The target is holo-[acyl-carrier-protein] synthase from Actinomycetota.

Target sequence: MIPVAVGTDVVEVDRIRRALDRTPTLEARVFTSDEIAYCRAAREPWQRFAARWAAKEAVIKCLGGGLPGLDPHGIEVAHLADGAPTVRLSGDVRRRAEERGIERWLVSLSHERTVATATAIALAAM

Starting nanobody, numbered sequentially along the chain: QVQLQESGGGVVGPGGSLRLACAFSGRTSSLADIAWFRQTPGEERDFVAAILLRDGRTSYGDFVEGRFTITRDNAKNTVNLQMNFLKPEDTADYYCAAALISNSAGEYQYWGQGTQVTVSS

Predicted structure:
């Protein structure tokens, strides 16, 4: 397995909070039911939402940016048995990754009170 | 591009019903959801209802109180708003709006012309 793309994104937590508050469908538009449940389990869910937003953007950057527009709902941040984050792809996003020969993903998410960041690395067969 | 056209507005008495329709056309595979907003002169637009095109999940503004139902007619590319038990305070211009799938989209990019609903004795 070799790395073929890397993407990173940084987002303000408060920007995500305001967007979700102002746009009633945005939460379900962007996040899967499992992601929503995980984020809303925290007393302050906005850091978790922002980190997942950043991870979705990082994956999209690995896939050549937003042209054509990719569905962020198709990029699900999940956890492995040991608690490490991973991504699961579906729909148009999965098809785009398959076209590029991408077989695995590495992701890392981090956040502070005001900022969230994520990095994604796309891996292809040798 | 996407085009939106509202219809079904009109005048009804208190307690009456109206059914609004929003026909959407153009590059519709790029849309995430269709929503209804309303506006009275001098006020900001109020969110009424929305439906996600992917799975049919719906959302409603608090003032709706179970009186309105948003549905999608897949065969006609139309989203309908059934409004029951109308009150004088529901009098407004009603606008259909559409949002794109894009991760950077947090807002509605396409708007219709509006259709007037008037509830009077």
């Amino acid at each position: 397995m070799i790395p073929v793309a890397v993407g990173t994104d940084v987002v303000e937590v408060d920007r995500i909070r305001r967007a979700l508050d102002r746009t009633p469908t945005l939460e379900a538009r962007v996040f899967t039911s499992d992601e929503i449940a995980y984020c809303r389990a925290a007393r302050e869910p906005w850091q978790r939402f922002a980190a997942r937003w950043a991870a979705k953007e990082a994956v999209i950057k690995c896939l050549g940016g937003g042209l054509p527009g990719l569905d962020p709902h198709g990029i699900e941040v999940a956890h492995l048995a040991d608690g490490a984050p991973t991504v699961r792809l579906s729909g148009d996003v999965r098809r785009r990754a398959e076209e590029r020969g991408i077989e695995r993903w590495l992701v890392s998410l981090s956040h502070e009170r005001t900022v969230a960041t994520a990095t994604a690395i796309a891996l292809a067969a040798m | 591009q996407v085009q939106l056209q509202e219809s079904g507005g009109g005048v009804v008495g208190p307690g009456g019903s109206l059914r609004l329709a929003c026909a959407f056309s153009g590059r519709t595979s790029s849309l995430a959801d269709i929503a209804w907003f309303r506006q009275t002169p001098g006020e900001e637009r109020d969110f009424v209802a929305a439906i996600l095109l992917r799975d049919g999940r719906t959302s409603y503004g608090d003032f709706v109180e179970g009186r309105f139902t948003i549905t999608r007619d897949n065969a006609k590319n139309t989203v309908n708003l059934q409004m029951n038990f109308l009150k004088p305070e529901d009098t407004a211009d009603y606008y259909c709006a559409a949002a794109l799938i894009s991760n950077s989209a947090g807002e509605y990019q396409y708007w219709g012309q509006g259709t007037q609903v008037t509830v009077s004795s």

Every structure and every effect on binding described here is computed, not measured.

The first mutant, L52Q/R54Q, is expected to be a weaker binder than the starting design. In the nanobody's CDR2, L52 lies against the target's A28 and R29, while R54 hydrogen-bonds to the backbone of A28 and to H73. The mutant docks differently, with Q52 against target L67 and Q54 lacking a stable partner. The two changes cannot be judged separately, and the starting design remains the current lead.

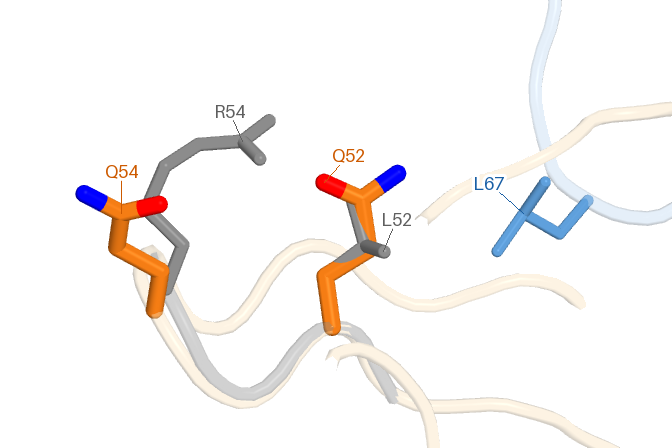
L52Q/R54Q near target L67, with the old binder laid onto the new pose; old side chains are gray, new ones orange and target residues blue. Here and below, any dashes link polar atoms that lie close in one sampled model; a bond that most other predictions lack is treated as absent in the text.

N103K brings a large predicted loss. In CDR3, N103 hydrogen-bonds to the target's E57 and rests against I60 and P72; with lysine there, the nanobody cannot be placed reliably. Lysine might seem a natural partner for a glutamate, but a long, charged side chain probably fits poorly among these nonpolar neighbors.

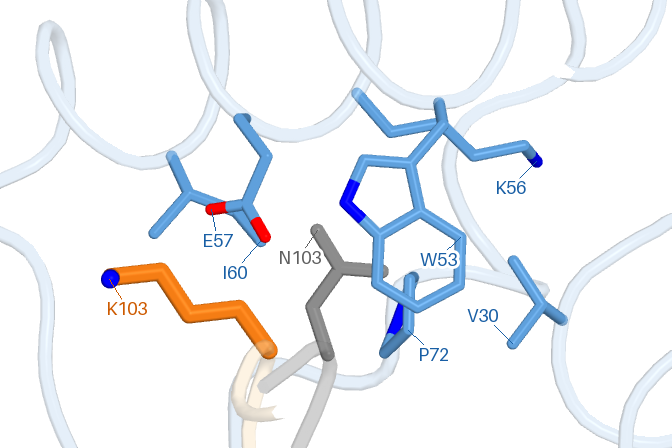
N103K with target V30, W53, K56, E57, I60 and P72.

L100I/G106T comes out about level with the current lead in the prediction. Either side chain at CDR3 position 100 only grazes target R29. T106 retains the glycine's backbone hydrogen bond to target T23 and adds contact with A19, L26 and W53. The extra contact yields no net benefit in this pairing, and neither change is kept.

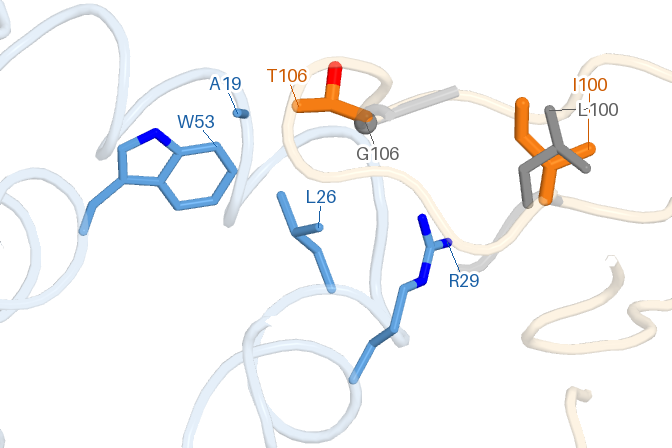
L100I/G106T with target A19, L26, R29 and W53.

The calculation strongly disfavors N103L/Y108N. Leucine cannot make the asparagine's hydrogen bond to target E57, and the second change removes a CDR3 aromatic ring that lies against target T23. No dependable complex emerges, so this mutant alone cannot show which change is responsible.

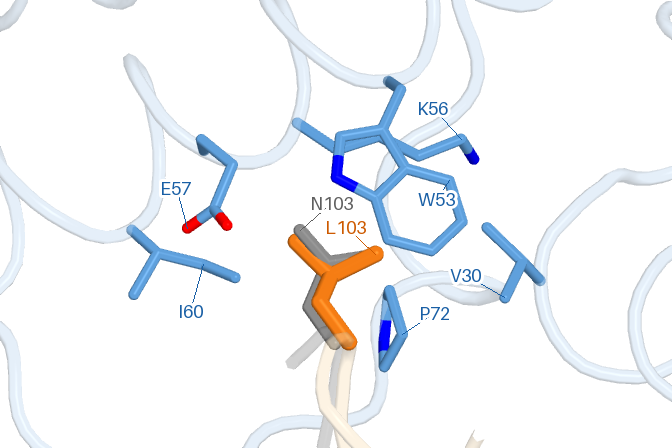
N103L with target V30, W53, K56, E57, I60 and P72.

I101T is expected to make little difference and is not retained. Isoleucine and threonine at this CDR3 position both rest against D71 in a target loop, which suggests that the contact does not require a fully nonpolar side chain.

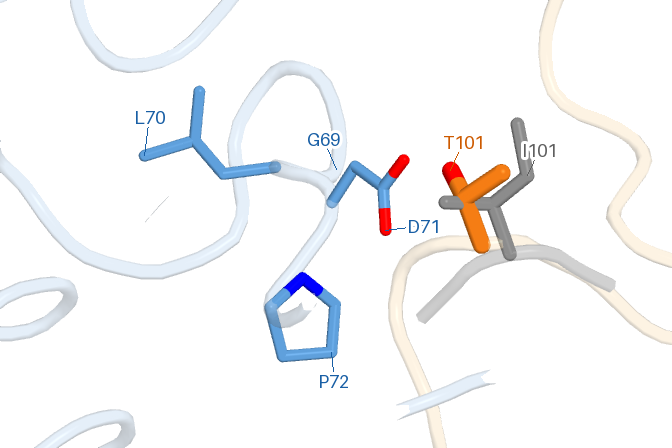
I101T with target G69, L70, D71 and P72.

L52I/R57H comes out ahead in the prediction. I52 preserves the leucine's contacts with target A28 and R29 and also reaches T25, while H57 takes over the arginine's contact with A28. Nearby, the nanobody's unchanged R54 gains a hydrogen bond to the backbone of target R29 and a salt bridge with D71. The pair may seat CDR2 more closely against this helix, although neither change can be credited individually. This mutant becomes the current lead.

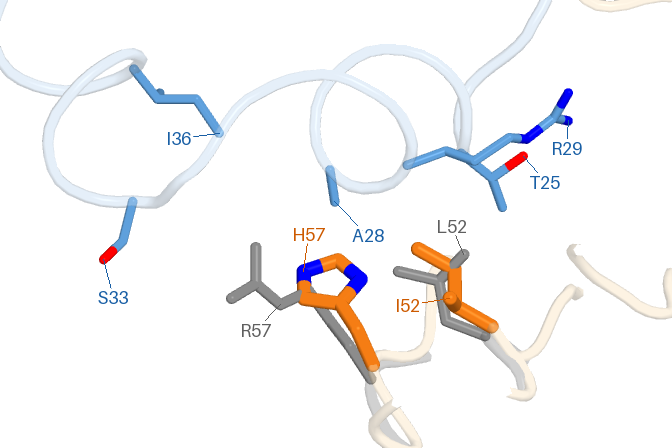
L52I/R57H with target T25, A28, R29, S33 and I36.

With I101L, predicted binding is essentially unchanged, and the current lead stands. Leucine touches target G69 as well as D71, to no evident advantage. Taken with the threonine result, this suggests a tolerant position.

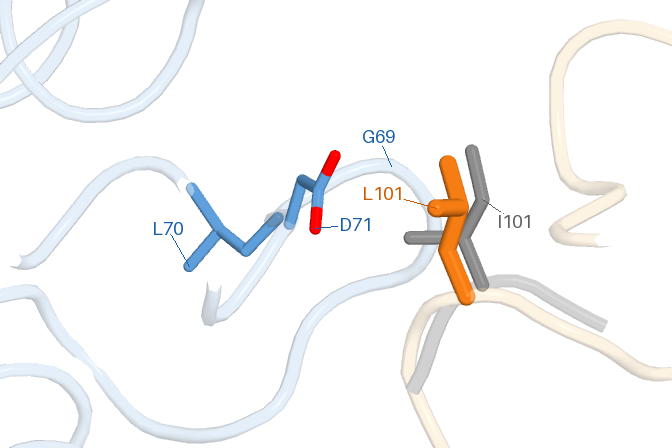
I101L with target G69, L70 and D71.

A105V/Y108R is expected to hurt considerably. In the current lead, the backbone of CDR3 residue A105 hydrogen-bonds to target R22, and Y108 touches T23 and hydrogen-bonds to T25. V105 instead leans on target A19 and W53, R108 finds no lasting partner, and the backbone bond from the nanobody's G106 to target T23 disappears. The new nonpolar contact apparently cannot compensate for the lost hydrogen bonds. Both this mutant and the earlier one lacking Y108 fare badly, though each carries a second change.

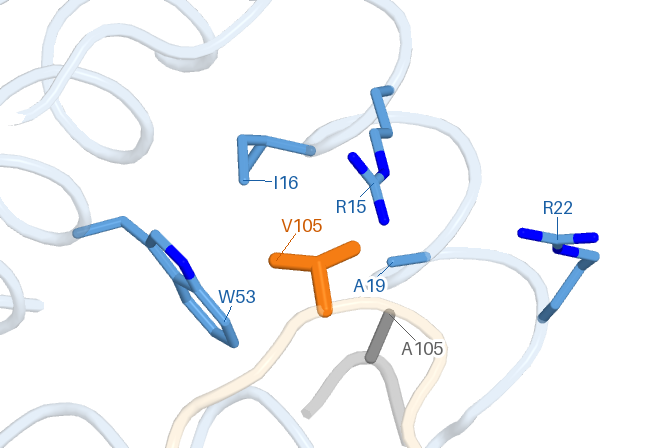
A105V with target R15, I16, A19, R22 and W53.

D33Y falls far behind in the prediction. In CDR1, D33 hydrogen-bonds to target T25 and forms a salt bridge with R29, and the tyrosine mutant has no well-defined binding mode. A short carboxylate suits this pair of partners, whereas tyrosine removes the charge and probably crowds the helix.

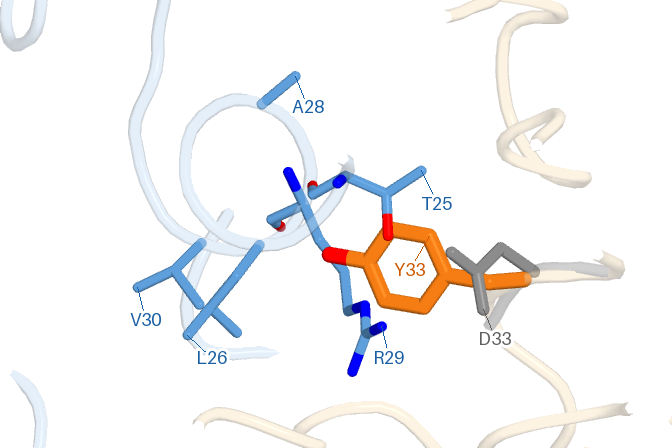
D33Y laid onto the earlier design's pose, with target T25, L26, A28, R29 and V30.

For R54L/S59M, the predicted loss is severe, and the complex can no longer be modelled with confidence. R54 ties CDR2 to the target through the backbone of A28 and R29 and through D71 and H73, using polar bonds that a leucine side chain cannot make. S59 only brushes target P24 and T25. Losing the arginine is the likelier cause, but the bulkier methionine may contribute.

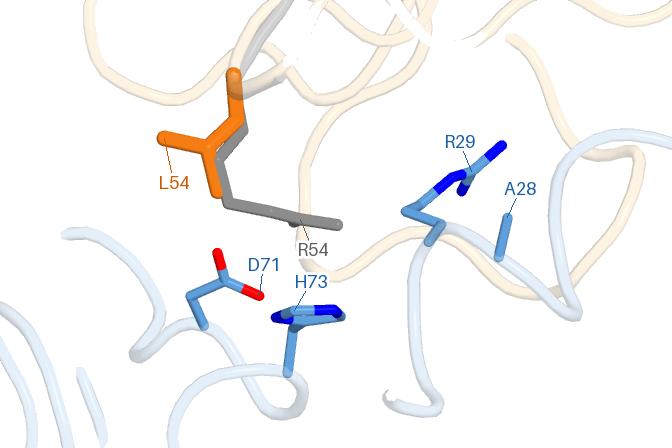
R54L laid onto the earlier design's pose, with target A28, R29, D71 and H73.

I52Q is heavily disfavored by the calculation. Isoleucine covers target T25, A28 and R29, whereas glutamine leaves the nanobody without a convincing placement. This patch probably prefers a nonpolar partner to an amide that needs hydrogen bonds. Since this change is made alone, it also suggests that Q52 contributed to the first mutant's predicted loss.

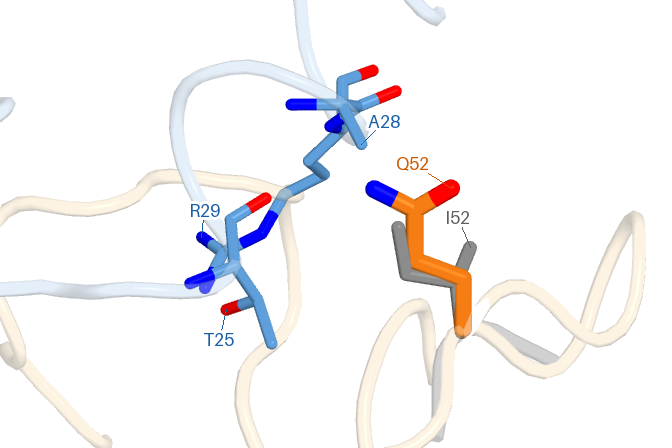
I52Q laid onto the earlier design's pose, with target T25, A28 and R29.

N103L on its own gives a predicted gain. In the current lead, the asparagine touches target W53, E57 and P72 and hydrogen-bonds to E57. Leucine gives up that bond but fits among V30, W53, K56, E57, I60 and P72. Despite its charged residues, the site seems to behave as a hydrophobic pocket, where filling space is worth more than the hydrogen bond. The result points to Y108N as the liability in N103L/Y108N, although CDR2 has also changed since then. L103 is carried forward.

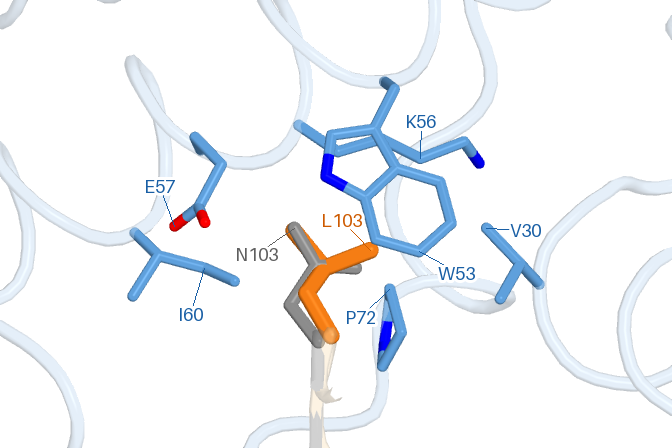
N103L with target V30, W53, K56, E57, I60 and P72.

S59A/G106T is expected to be a stronger binder. In CDR2, A59 settles against target P24, which the serine only skims. T106 lies against target L26 and W53, and its backbone hydrogen-bonds to R29 where the glycine's bonds to T23. The nanobody's E107 also gains a salt bridge with target R22. Because G106T brings no benefit in its earlier pairing, the improvement may come from A59, from the altered setting that now includes L103, or from both. Both changes enter the current lead.

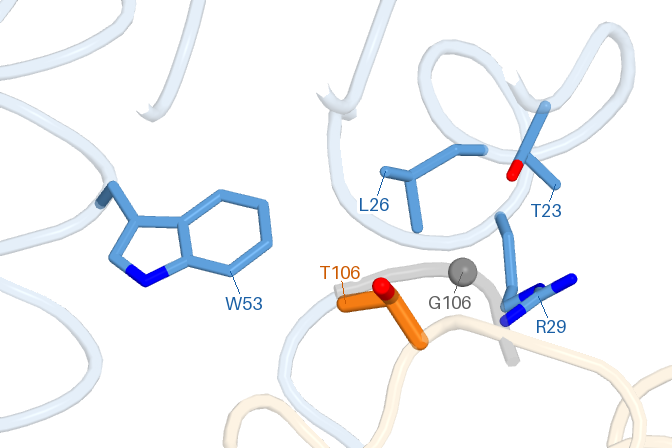
G106T with target T23, L26, R29 and W53.

H57N/L103S comes out well behind in the prediction. S103 restores a hydrogen bond to target E57 but loses the leucine's contacts with V30, W53, K56 and P72. The nanobody's N57 keeps only a faint contact with target A28, and the backbone bond of its T106 shifts from target R29 to T23. An underfilled pocket is a plausible explanation, though the CDR2 change may share the blame.

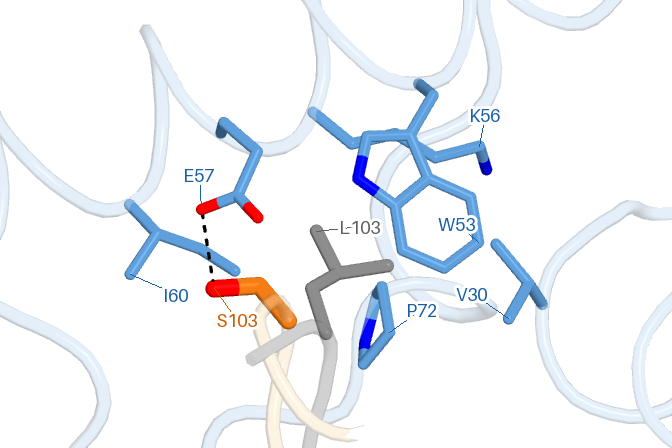
L103S with target V30, W53, K56, E57, I60 and P72.

I52T is expected to hurt markedly. Threonine keeps the contact with target T25 but no longer reaches A28 or R29, and a new contact between the nanobody's A50 and T25 does not make up the difference. Threonine is branched like isoleucine, so branching alone is apparently insufficient without the larger nonpolar surface.

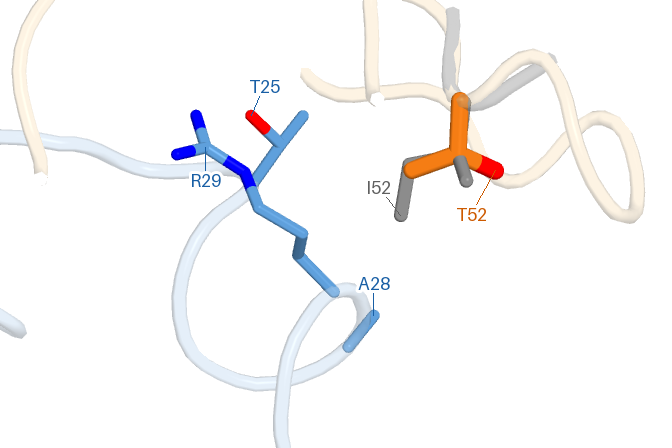
I52T with target T25, A28 and R29.

A large predicted loss accompanies L103R/T106V. R103 hardly meets target E57 and abandons the leucine's other contacts. V106 still lies against target L26 and W53 and adds A19, but its backbone bonds to T23, while the nanobody's A105 takes up a backbone bond to R29. The valine's share is unresolved, yet the arginine result agrees with the lysine one: the pocket seems to reject long cationic side chains despite its glutamate.

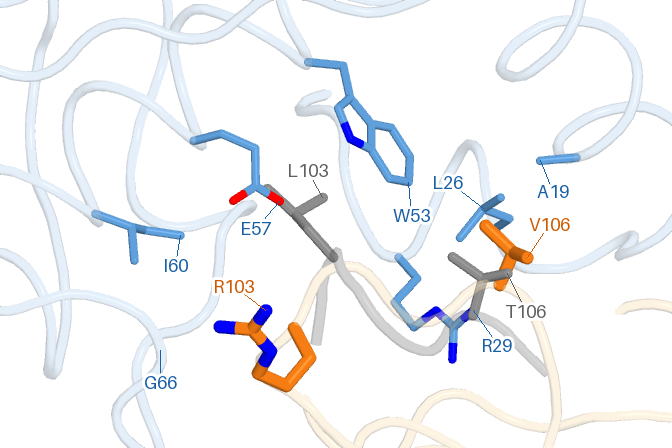
L103R/T106V with target A19, L26, R29, W53, E57, I60 and G66.

I52A is expected to be a much weaker binder. Alanine holds no consistent contact with target T25, A28 or R29. The nanobody's A50 again meets T25, and its R54 loses the hydrogen bond to the backbone of target R29. Nonpolar character thus seems insufficient without bulk, and I52 may also help position the neighboring arginine.

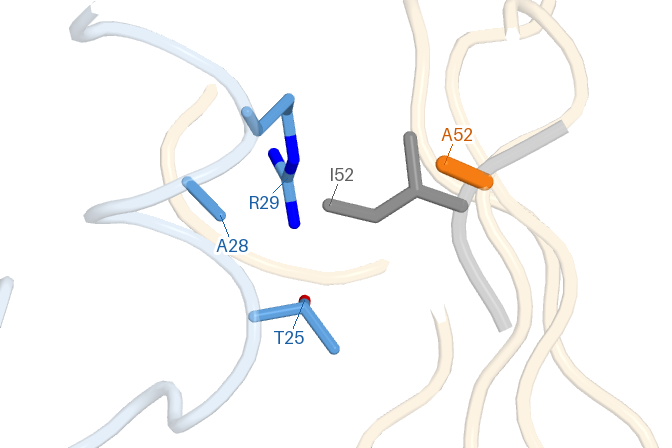
I52A with target T25, A28 and R29.

H57L/T106L is disfavored by the calculation. The nanobody's L57 only just reaches target A28, and its R54 loses the hydrogen bond to H73. L106 touches target A19 and W53 but leaves L26, and its backbone bonds to T23 instead of R29. Both CDR2 and CDR3 are disturbed, so the cost cannot be assigned to either leucine, and neither is kept.

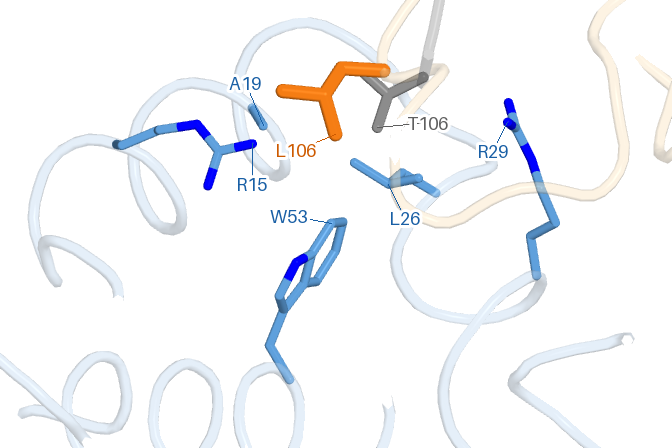
T106L with target R15, A19, L26, R29 and W53.

The best design overall carries L52I/R57H/S59A/N103L/G106T. It comes out far ahead of the starting nanobody in the prediction, and its interface is modelled with confidence.

Final sequence: QVQLQESGGGVVGPGGSLRLACAFSGRTSSLADIAWFRQTPGEERDFVAAIILRDGHTAYGDFVEGRFTITRDNAKNTVNLQMNFLKPEDTADYYCAAALISLSATEYQYWGQGTQVTVSS

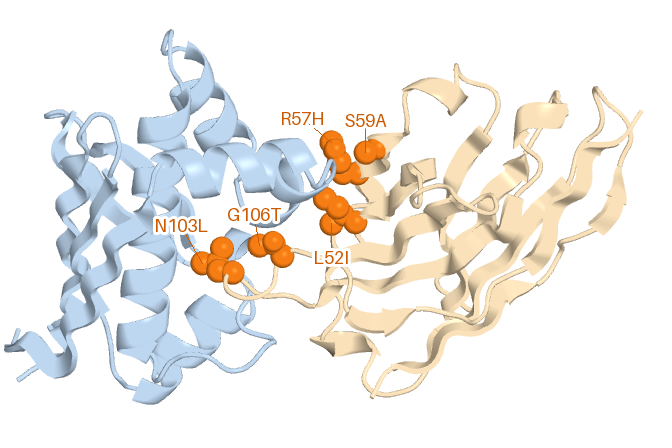
The whole final complex, with the target pale blue, the binder pale orange and side chains that differ from the start as orange spheres.

The predictions favor a binder that combines two well-filled nonpolar sites with specific polar bonds. Nanobody position 52 needs a sizable aliphatic side chain, such as isoleucine, across target T25, A28 and R29. Position 103 does best with leucine in the pocket formed by target V30, W53, K56, E57 and P72. Around these, the calculation favors keeping D33 for target T25 and R29. On the evidence of paired changes only, it also favors R54 for the target's A28 and R29 backbone, D71 and H73, and Y108 for target T25.

Histidine at nanobody position 57, alanine at 59 and threonine at 106 suit target A28, P24 and the L26 and W53 surface, respectively, although their individual contributions are unresolved. Position 101 tolerates isoleucine, leucine or threonine. The predictions argue against small or polar residues at 52, tyrosine at 33, replacement of R54 or Y108, and serine, lysine or arginine at 103, where pairing with the target's E57 appears to matter less than filling the pocket.